Biochemist: The target is a DUF433 domain-containing protein from the Terrabacteria group.

Target sequence: MTSVSDEQVAIIRTERGLTITGTRISLYDVIDLLKAHYPPKLIRDTFNLTDAQINVALSYIEANQAQIEAEYQEVLQTREEIRQYWEDRNRERLARIAAMPHKPGQEAIWAKLEEQKARRSAAQQQ

Starting minibinder sequence: MDEILEEIARRGDAEDFALLIAPYGDDLRPIFLEAAEKEWSIEETFEKIVEFLEENEPELGDALREFIENYENDEEKLRELRRRLIIRAAQ

Folding the sequences together gives this model.
């Protein structure tokens, strides 16, 4: 049963970019899952959309591919900048933890981390 | 359990948890596809993800269990975590 019986389903521009009316879901969110080869049913359920909402979004994407691809690339660039920032913060945090003496009772956890590092290094040399 | 993982699970930081799991996105994607096909509950879906992590990254599996336990009565938080994992598995 659709939840939008009195609301027109459309695509509007918001601060998030092209967005499904009545939701906070952008078309770029939908494209993430499309590029991962997720079927429309999974995309609909992931974002808690109605059939009307996902169908309008897919139709808009098909009709405006060049514009939306260009905007999607800008989104990807921003995500990469955020990822690099977050990765650098995590690296500093992980480096501080690795430099700390192991707490009593945590030797198994640390041994597992060292084993995983050794496996990764060996796989890279193949 | 890693100190970072403990903090993320305690705070309920779904985005940070999803970032740590991102390297396993190719392995999680089939789980989400099967969950959709078989209409698994969110609990059933998380159990499968935990089973995968216990075999491959036990500390992440433990952290996921703790996150789920900490927020078992907060449906919106658990839906947010699942959504973030689905999205990161696609990226």
């Amino acid at each position: 049963m659709t939840s939008v019986s009195d609301e027109q389903v459309a695509i509007i521009r918001t601060e998030r970019g092209l967005t499904i009316t009545g939701t906070r879901i952008s078309l770029y969110d939908v494209i993430d899952l499309l590029k991962a080869h997720y079927p429309p049913k999974l995309i609909r359920d992931t974002f808690n959309l109605t059939d009307a909402q996902i169908n309008v979004a897919l139709s808009y994407i098909e009709a405006n591919q060049a514009q939306i691809e260009a905007e999607y690339q800008e989104v990807l660039q921003t995500r990469e900048e955020i990822r690099q920032y977050w990765e650098d913060r995590n690296r500093e945090r992980l480096a501080r933890i690795a430099a700390m003496p192991h707490k009593p009772g945590q030797e198994a956890i640390w041994a597992k981390l060292e084993e995983q590092k050794a496996r990764r290094s060996a796989a890279q040399q193949q | 359990m890693d100190e970072i993982l403990e903090e993320i699970a305690r705070r309920g930081d779904a985005e940070d948890f999803a970032l740590l799991i991102a390297p396993y996105g190719d392995d999680l994607r089939p789980i989400f596809l099967e969950a959709a096909e078989k209409e698994w509950s969110i609990e059933e879906t998380f159990e499968k993800i935990v089973e995968f992590l216990e075999e491959n990254e036990p500390e992440l599996g433990d952290a996921l269990r703790e996150f789920i336990e900490n927020y078992e009565n907060d449906e919106e938080k658990l839906r947010e975590l699942r959504r973030r994992l689905i999205i990161r598995a696609a990226q």

Structural biologist: All the structures and binding changes we discuss are computed predictions, not measurements.

Biochemist: The first trial mutates the binder's Glu3 to Trp, Arg29 to Trp and Ala36 to Phe. Is that expected to enhance or reduce affinity?

Structural biologist: It is expected to reduce it. These aromatics enter helices 1 and 3, but the binder has no reliable placement with or without them, so contacts cannot explain the decline. The start remains the parent sequence, the best so far, on which each trial builds.

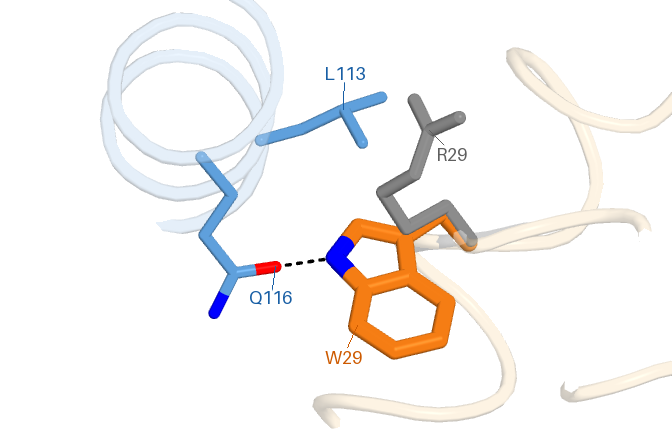
Arg29 to Trp near target Leu113 and Gln116, with the old binder overlaid on the new pose, old side chain gray, new one orange and target residues blue. Dashes in these pictures mark polar contacts in a single prediction; the description keeps to bonds found in a majority of the models.

Biochemist: True or false: Arg83 to Lys would favor binding in the prediction.

Structural biologist: True. The previously unplaced binder now settles, with Lys83 in helix 6 grazing target Thr46. Lysine keeps the charge with a smaller tip, which may fit better, though so light a contact explains little. Lys83 joins the parent sequence.

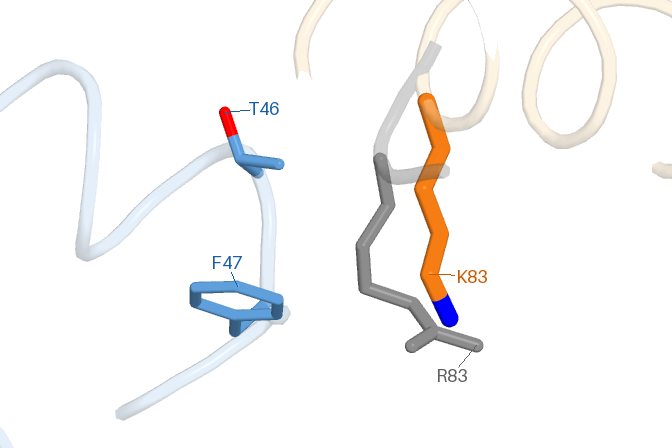
Arg83 to Lys, with target Thr46 and Phe47.

Biochemist: What's the predicted effect of Leu60 to Phe on binding?

Structural biologist: Negative. The binder's Leu60, in helix 5, has no consistent target contact, yet with phenylalanine the docking becomes uncertain. Any cause is probably indirect, and we keep leucine.

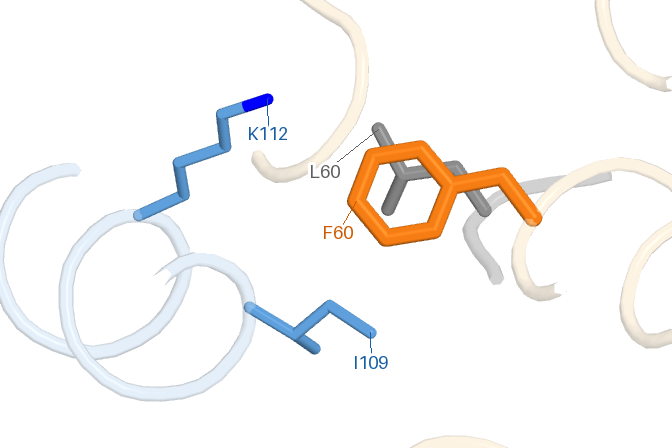
Leu60 to Phe, with target Ile109 and Lys112.

Biochemist: Should Arg29 to Ala, Lys83 to Gln and Ile86 to Leu together raise or lower affinity?

Structural biologist: They are expected to lower it sharply. In the parent sequence, Arg29 in helix 3 rests against target Ala36 and Tyr38. In helix 6, Lys83 brushes target Thr46, while Ile86 lies against target Tyr38 and Thr46 and makes a backbone hydrogen bond with that tyrosine. The variant has no dependable pose. Lost packing is plausible, but I cannot single out a mutation.

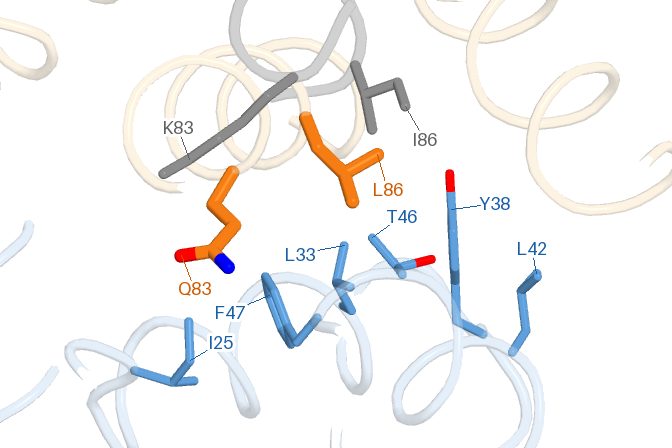
Ile86 to Leu and Lys83 to Gln, with target residues including Tyr38, Leu42 and Thr46.

Biochemist: True or false: Glu54 to Asn, Glu57 to Asp and Arg82 to Leu would improve predicted binding.

Structural biologist: True, by a wide margin. Binder positions 54, in helix 4, and 82, in helix 6, make no lasting target contact before or after. In a loop, Glu57 forms a salt bridge with target Lys112, whereas the shorter Asp57 pairs with target Arg93 and leans on Ile97. The binder repositions, bringing its Leu5 against target Arg93, and its Asp16 and Leu19 against target Trp86. Covering that broad ring may help, though no mutation earns individual credit. All three carry forward.

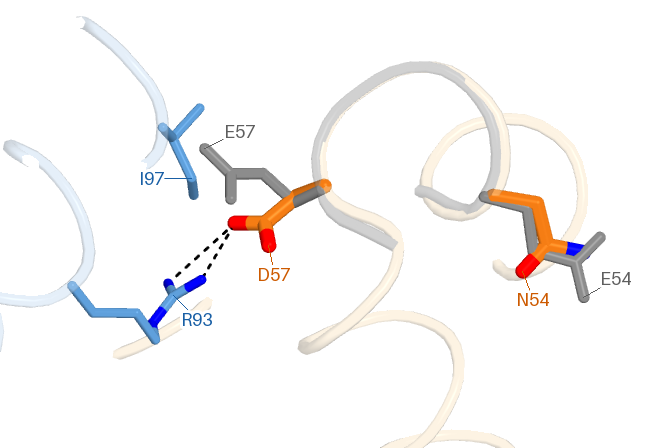
Glu57 to Asp and Glu54 to Asn, with target Arg93 and Ile97 and the old binder overlaid on the new pose.

Biochemist: What's the predicted effect of Ile4 to Met, Asp27 to Gln and Glu59 to Ala?

Structural biologist: Strongly negative. Ile4 in helix 1 skims target Trp86 and Arg89, Asp27 in helix 3 skims target Leu113 and Gln116, and Glu59 in helix 5 forms a salt bridge with target Arg96. No replacement holds a contact. As the pose moves, binder Asp57 leaves target Ile97 and binder Lys83 leaves target Thr46. Removing the charge pair is a reasonable suspect, but it isn't tested alone.

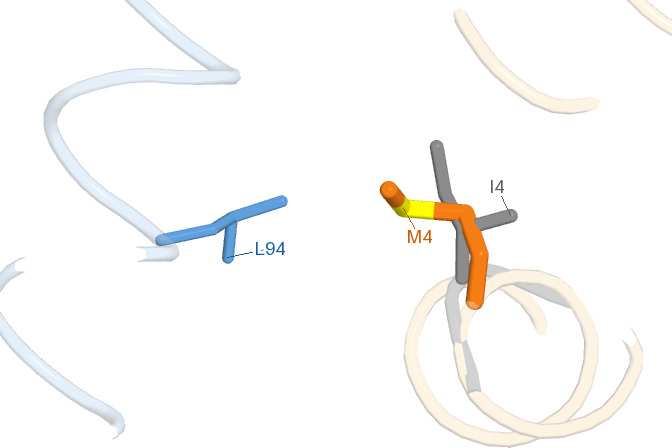
Ile4 to Met, with target Leu94 and the old binder overlaid on the new pose.

Biochemist: On the current parent sequence, is Leu60 to Phe expected to enhance or reduce affinity?

Structural biologist: It is expected to reduce it greatly. Leu60 now just reaches target Arg93, and phenylalanine loses that touch. The binder shifts, taking its Leu20 off target Trp86 and its Asp57 off target Ile97. Perhaps the rigid ring disturbs the surrounding packing in this sequence.

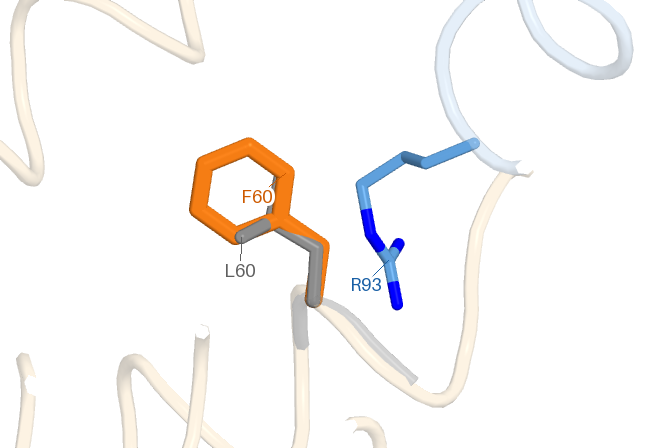
Leu60 to Phe, with target Arg93 and the old binder overlaid on the new pose.

Biochemist: True or false: Leu5 to Phe would favor binding in the model.

Structural biologist: False; it would disfavor it. Leu5 in helix 1 lies along target Arg93, whose long stem offers a nonpolar surface. Phe5 meets target Ile109 instead, and the binder's Asp16, Leu19 and Leu20 all come off target Trp86. The new hydrophobic contact apparently doesn't repay those losses.

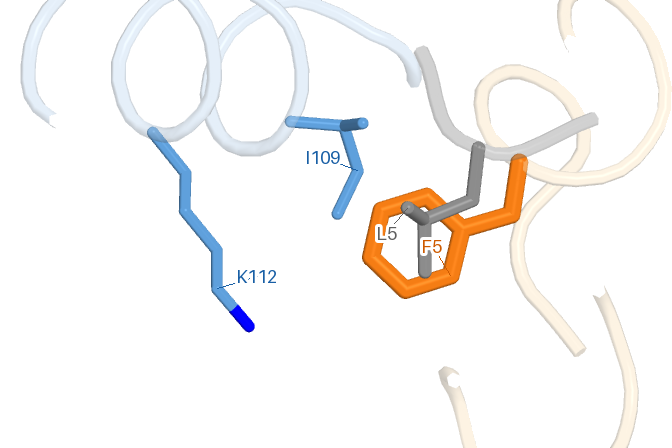
Leu5 to Phe, with target Ile109 and Lys112 and the old binder overlaid on the new pose.

Biochemist: How does Asp26 to Glu affect predicted binding?

Structural biologist: Negatively. Asp26 in helix 3 sits against target Gln116 and forms a salt bridge with Arg120. Glutamate retains neither contact despite its identical charge, suggesting that length matters. In the altered pose, binder Pro23 reaches target Gln116, but binder Leu5 loses target Arg93, and binder Asp16 and Leu19 lose target Trp86.

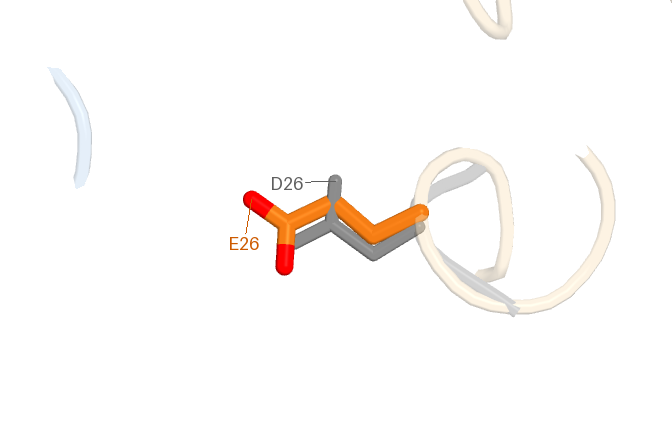
Asp26 to Glu, with the old binder overlaid on the new pose and no target residue close enough to draw.

Biochemist: Are Arg29 to Leu, Ala36 to Val and Ala90 to Trp expected to strengthen or weaken binding?

Structural biologist: They are expected to weaken it considerably. In helix 3, Arg29 contacts target Tyr38 and Ala36 contacts target Leu42. In helix 6, Ala90 nestles against target Leu33 and Tyr38. The variant cannot be placed reliably. Tryptophan might crowd a spot suited to a methyl group, but either of the other mutations could contribute.

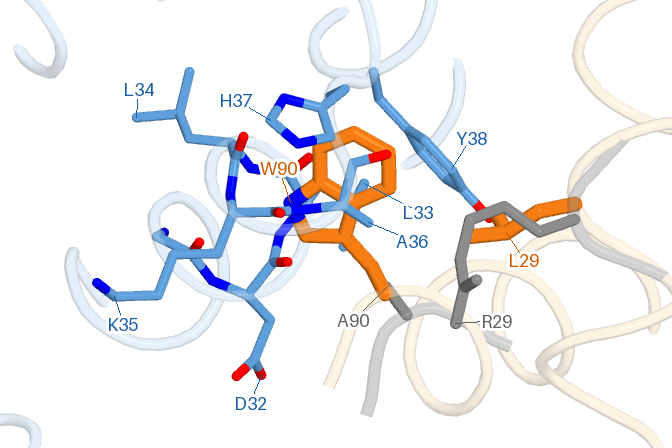
Ala90 to Trp and Arg29 to Leu, overlaid on the earlier pose, with target residues including Leu33, Ala36 and Tyr38.

Biochemist: True or false: Leu20 to Ile would help predicted binding.

Structural biologist: False; it would hurt. Leu20 in helix 2 packs against target Trp86 and Asn90. Isoleucine keeps the tryptophan contact but trades packing on Asn90 for a backbone hydrogen bond. Branching nearer the backbone may fit this surface less well, although the contacts don't settle it.

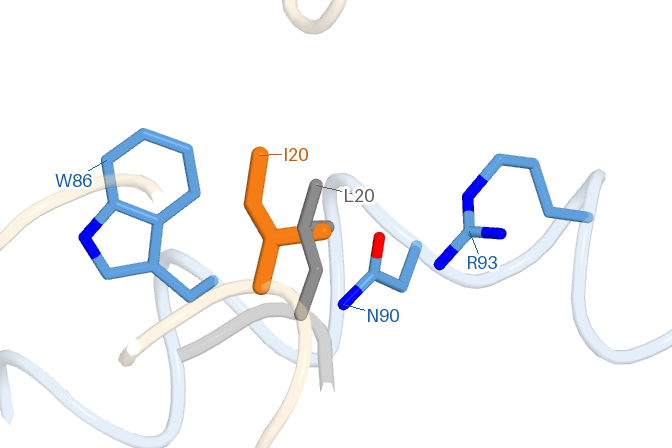
Leu20 to Ile, with target Trp86, Asn90 and Arg93.

Biochemist: What's the computed effect of Leu5 to Tyr, Pro23 to Ser and Ala90 to Asn?

Structural biologist: Very negative. Before the change, Leu5 rests on target Arg93, Pro23 in a loop grazes target Leu94 and Arg120, and Ala90 meets target Leu33 and Tyr38. Afterward, no convincing pose emerges. Each replacement puts a polar group where a nonpolar side chain sits, which could be costly, but their effects are inseparable.

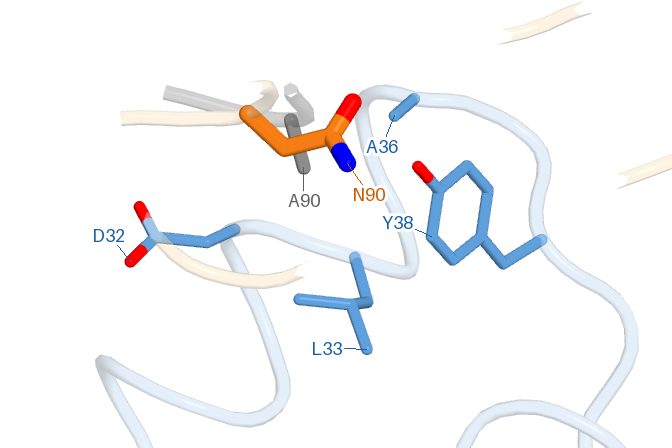
Ala90 to Asn, overlaid on the earlier pose, with target Asp32, Leu33, Ala36 and Tyr38.

Biochemist: Is Ile87 to Val expected to enhance or reduce affinity?

Structural biologist: It is expected to reduce it. Ile87 in helix 6 spans target Thr46 and Phe47. Valine, one carbon smaller, reaches only Phe47, so it probably leaves this patch underfilled.

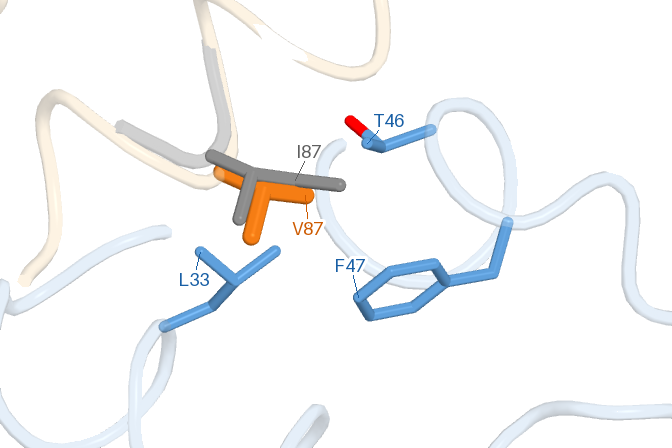
Ile87 to Val, with target Leu33, Thr46 and Phe47.

Biochemist: True or false: Tyr24 to Met would favor binding in the prediction.

Structural biologist: False; it would strongly disfavor it. From its loop, Tyr24 lightly touches target Leu94 and Ile97, while methionine finds no stable partner. The pose changes: binder Leu5 leaves target Arg93, binder Asp16 and Leu19 leave target Trp86, and binder Arg88 approaches the like-charged target Arg120. The ring may support the binder's shape more than its faint contacts suggest.

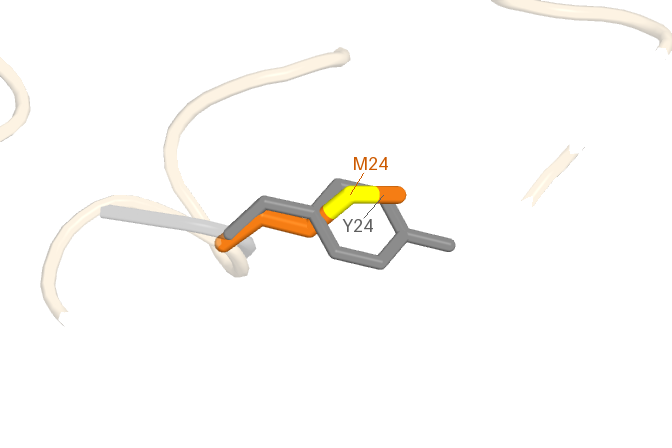
Tyr24 to Met, with the old binder overlaid on the new pose and no target residue close enough to draw.

Biochemist: What does Ala89 to Tyr do to predicted binding?

Structural biologist: It has a large negative effect. Ala89 in helix 6 sits at the fringe of target Tyr38, and with tyrosine the binder loses its defined placement. A light contact need not mean there is room for a ring.

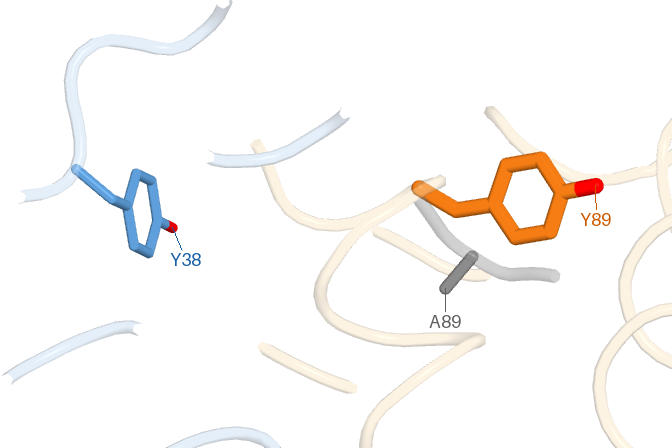
Ala89 to Tyr, with target Tyr38.

Biochemist: Would you expect Ile87 to Ser to raise or lower affinity?

Structural biologist: To lower it steeply. Isoleucine covers target Thr46 and Phe47, whereas small, polar serine yields no trustworthy pose. Alongside the milder loss with valine, this suggests that binder position 87 needs hydrophobic bulk.

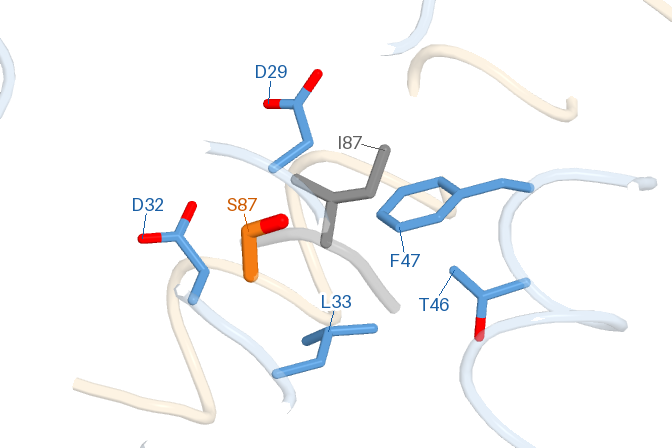
Ile87 to Ser, with target residues including Leu33, Thr46 and Phe47.

Biochemist: True or false: the binder's Leu33 to Ile would improve predicted binding.

Structural biologist: True. Leucine here, in helix 3, packs against target Tyr38. Isoleucine keeps that contact and adds target Pro39, so its branching seems to match this loop better at the same size. Ile33 enters the parent sequence.

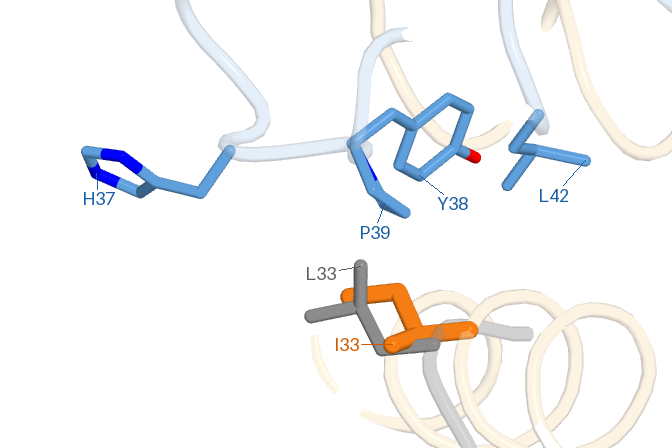
Binder Leu33 to Ile, with target His37, Tyr38, Pro39 and Leu42.

Biochemist: What's the predicted effect of Asp16 to Phe, Ala36 to His and Leu60 to Phe?

Structural biologist: Neutral. Binder position 16, in helix 2, exchanges target Trp86 for Trp110 and Leu113. Binder Ala36 has a backbone hydrogen bond with target Lys41 and packs on Leu42; histidine packs against both and hydrogen-bonds to target Asp45 instead. Binder position 60 loses its touch on target Arg93. In the shifted pose, binder Leu20 gains target Gln116, but binder Glu39 loses its salt bridge with target Lys41. Gains and losses may cancel, and Phe60 is evidently tolerable in this company. The parent sequence stays.

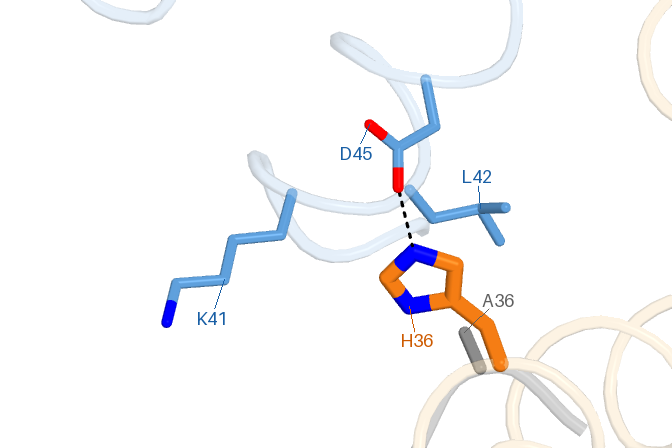
Ala36 to His, with target Lys41, Leu42 and Asp45 and the old binder overlaid on the new pose.

Biochemist: Which design comes out best overall?

Structural biologist: The one combining Leu33 to Ile, Glu54 to Asn, Glu57 to Asp, Arg82 to Leu and Arg83 to Lys. It has a confidently modelled interface and far better predicted binding than the start.

Final sequence: MDEILEEIARRGDAEDFALLIAPYGDDLRPIFIEAAEKEWSIEETFEKIVEFLNENDPELGDALREFIENYENDEEKLRELLKRLIIRAAQ

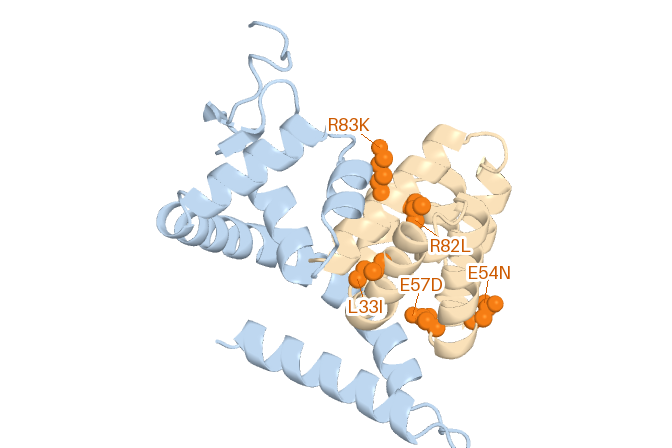
The whole final complex, with the target pale blue, the binder pale orange and side chains that differ from the start as orange spheres.

Biochemist: What does this target want from a binder?

Structural biologist: The predictions favor well-fitted aliphatic side chains on two patches, supported by charge pairs. Around target Leu33, Tyr38, Pro39, Leu42, Thr46 and Phe47, the binder presents Ile33, Ile86 and Ile87, with small Ala36 and Ala90 and the long Arg29. Isoleucine at 33 and 87 has direct support from single mutations. On the other patch, binder Ile8, Asp16, Leu19 and Leu20 cover target Trp86, while binder Leu5 lies on target Arg93.

Acidic binder residues meet the target's positive charges: Glu39 with Lys41, Asp57 with Arg93 and Glu59 with Arg96. Binder Gln91 adds a hydrogen bond to target Asp32. The predictions also favor keeping the binder's Tyr24 and Asp26, and Lys over Arg at 83.

They disfavor shrinking binder position 87 or making it polar, and placing aromatic rings at 5, at 89 or, as a lone mutation, at 60. Even conservative swaps need care, since leucine to isoleucine improves predicted binding at binder position 33 and worsens it at 20.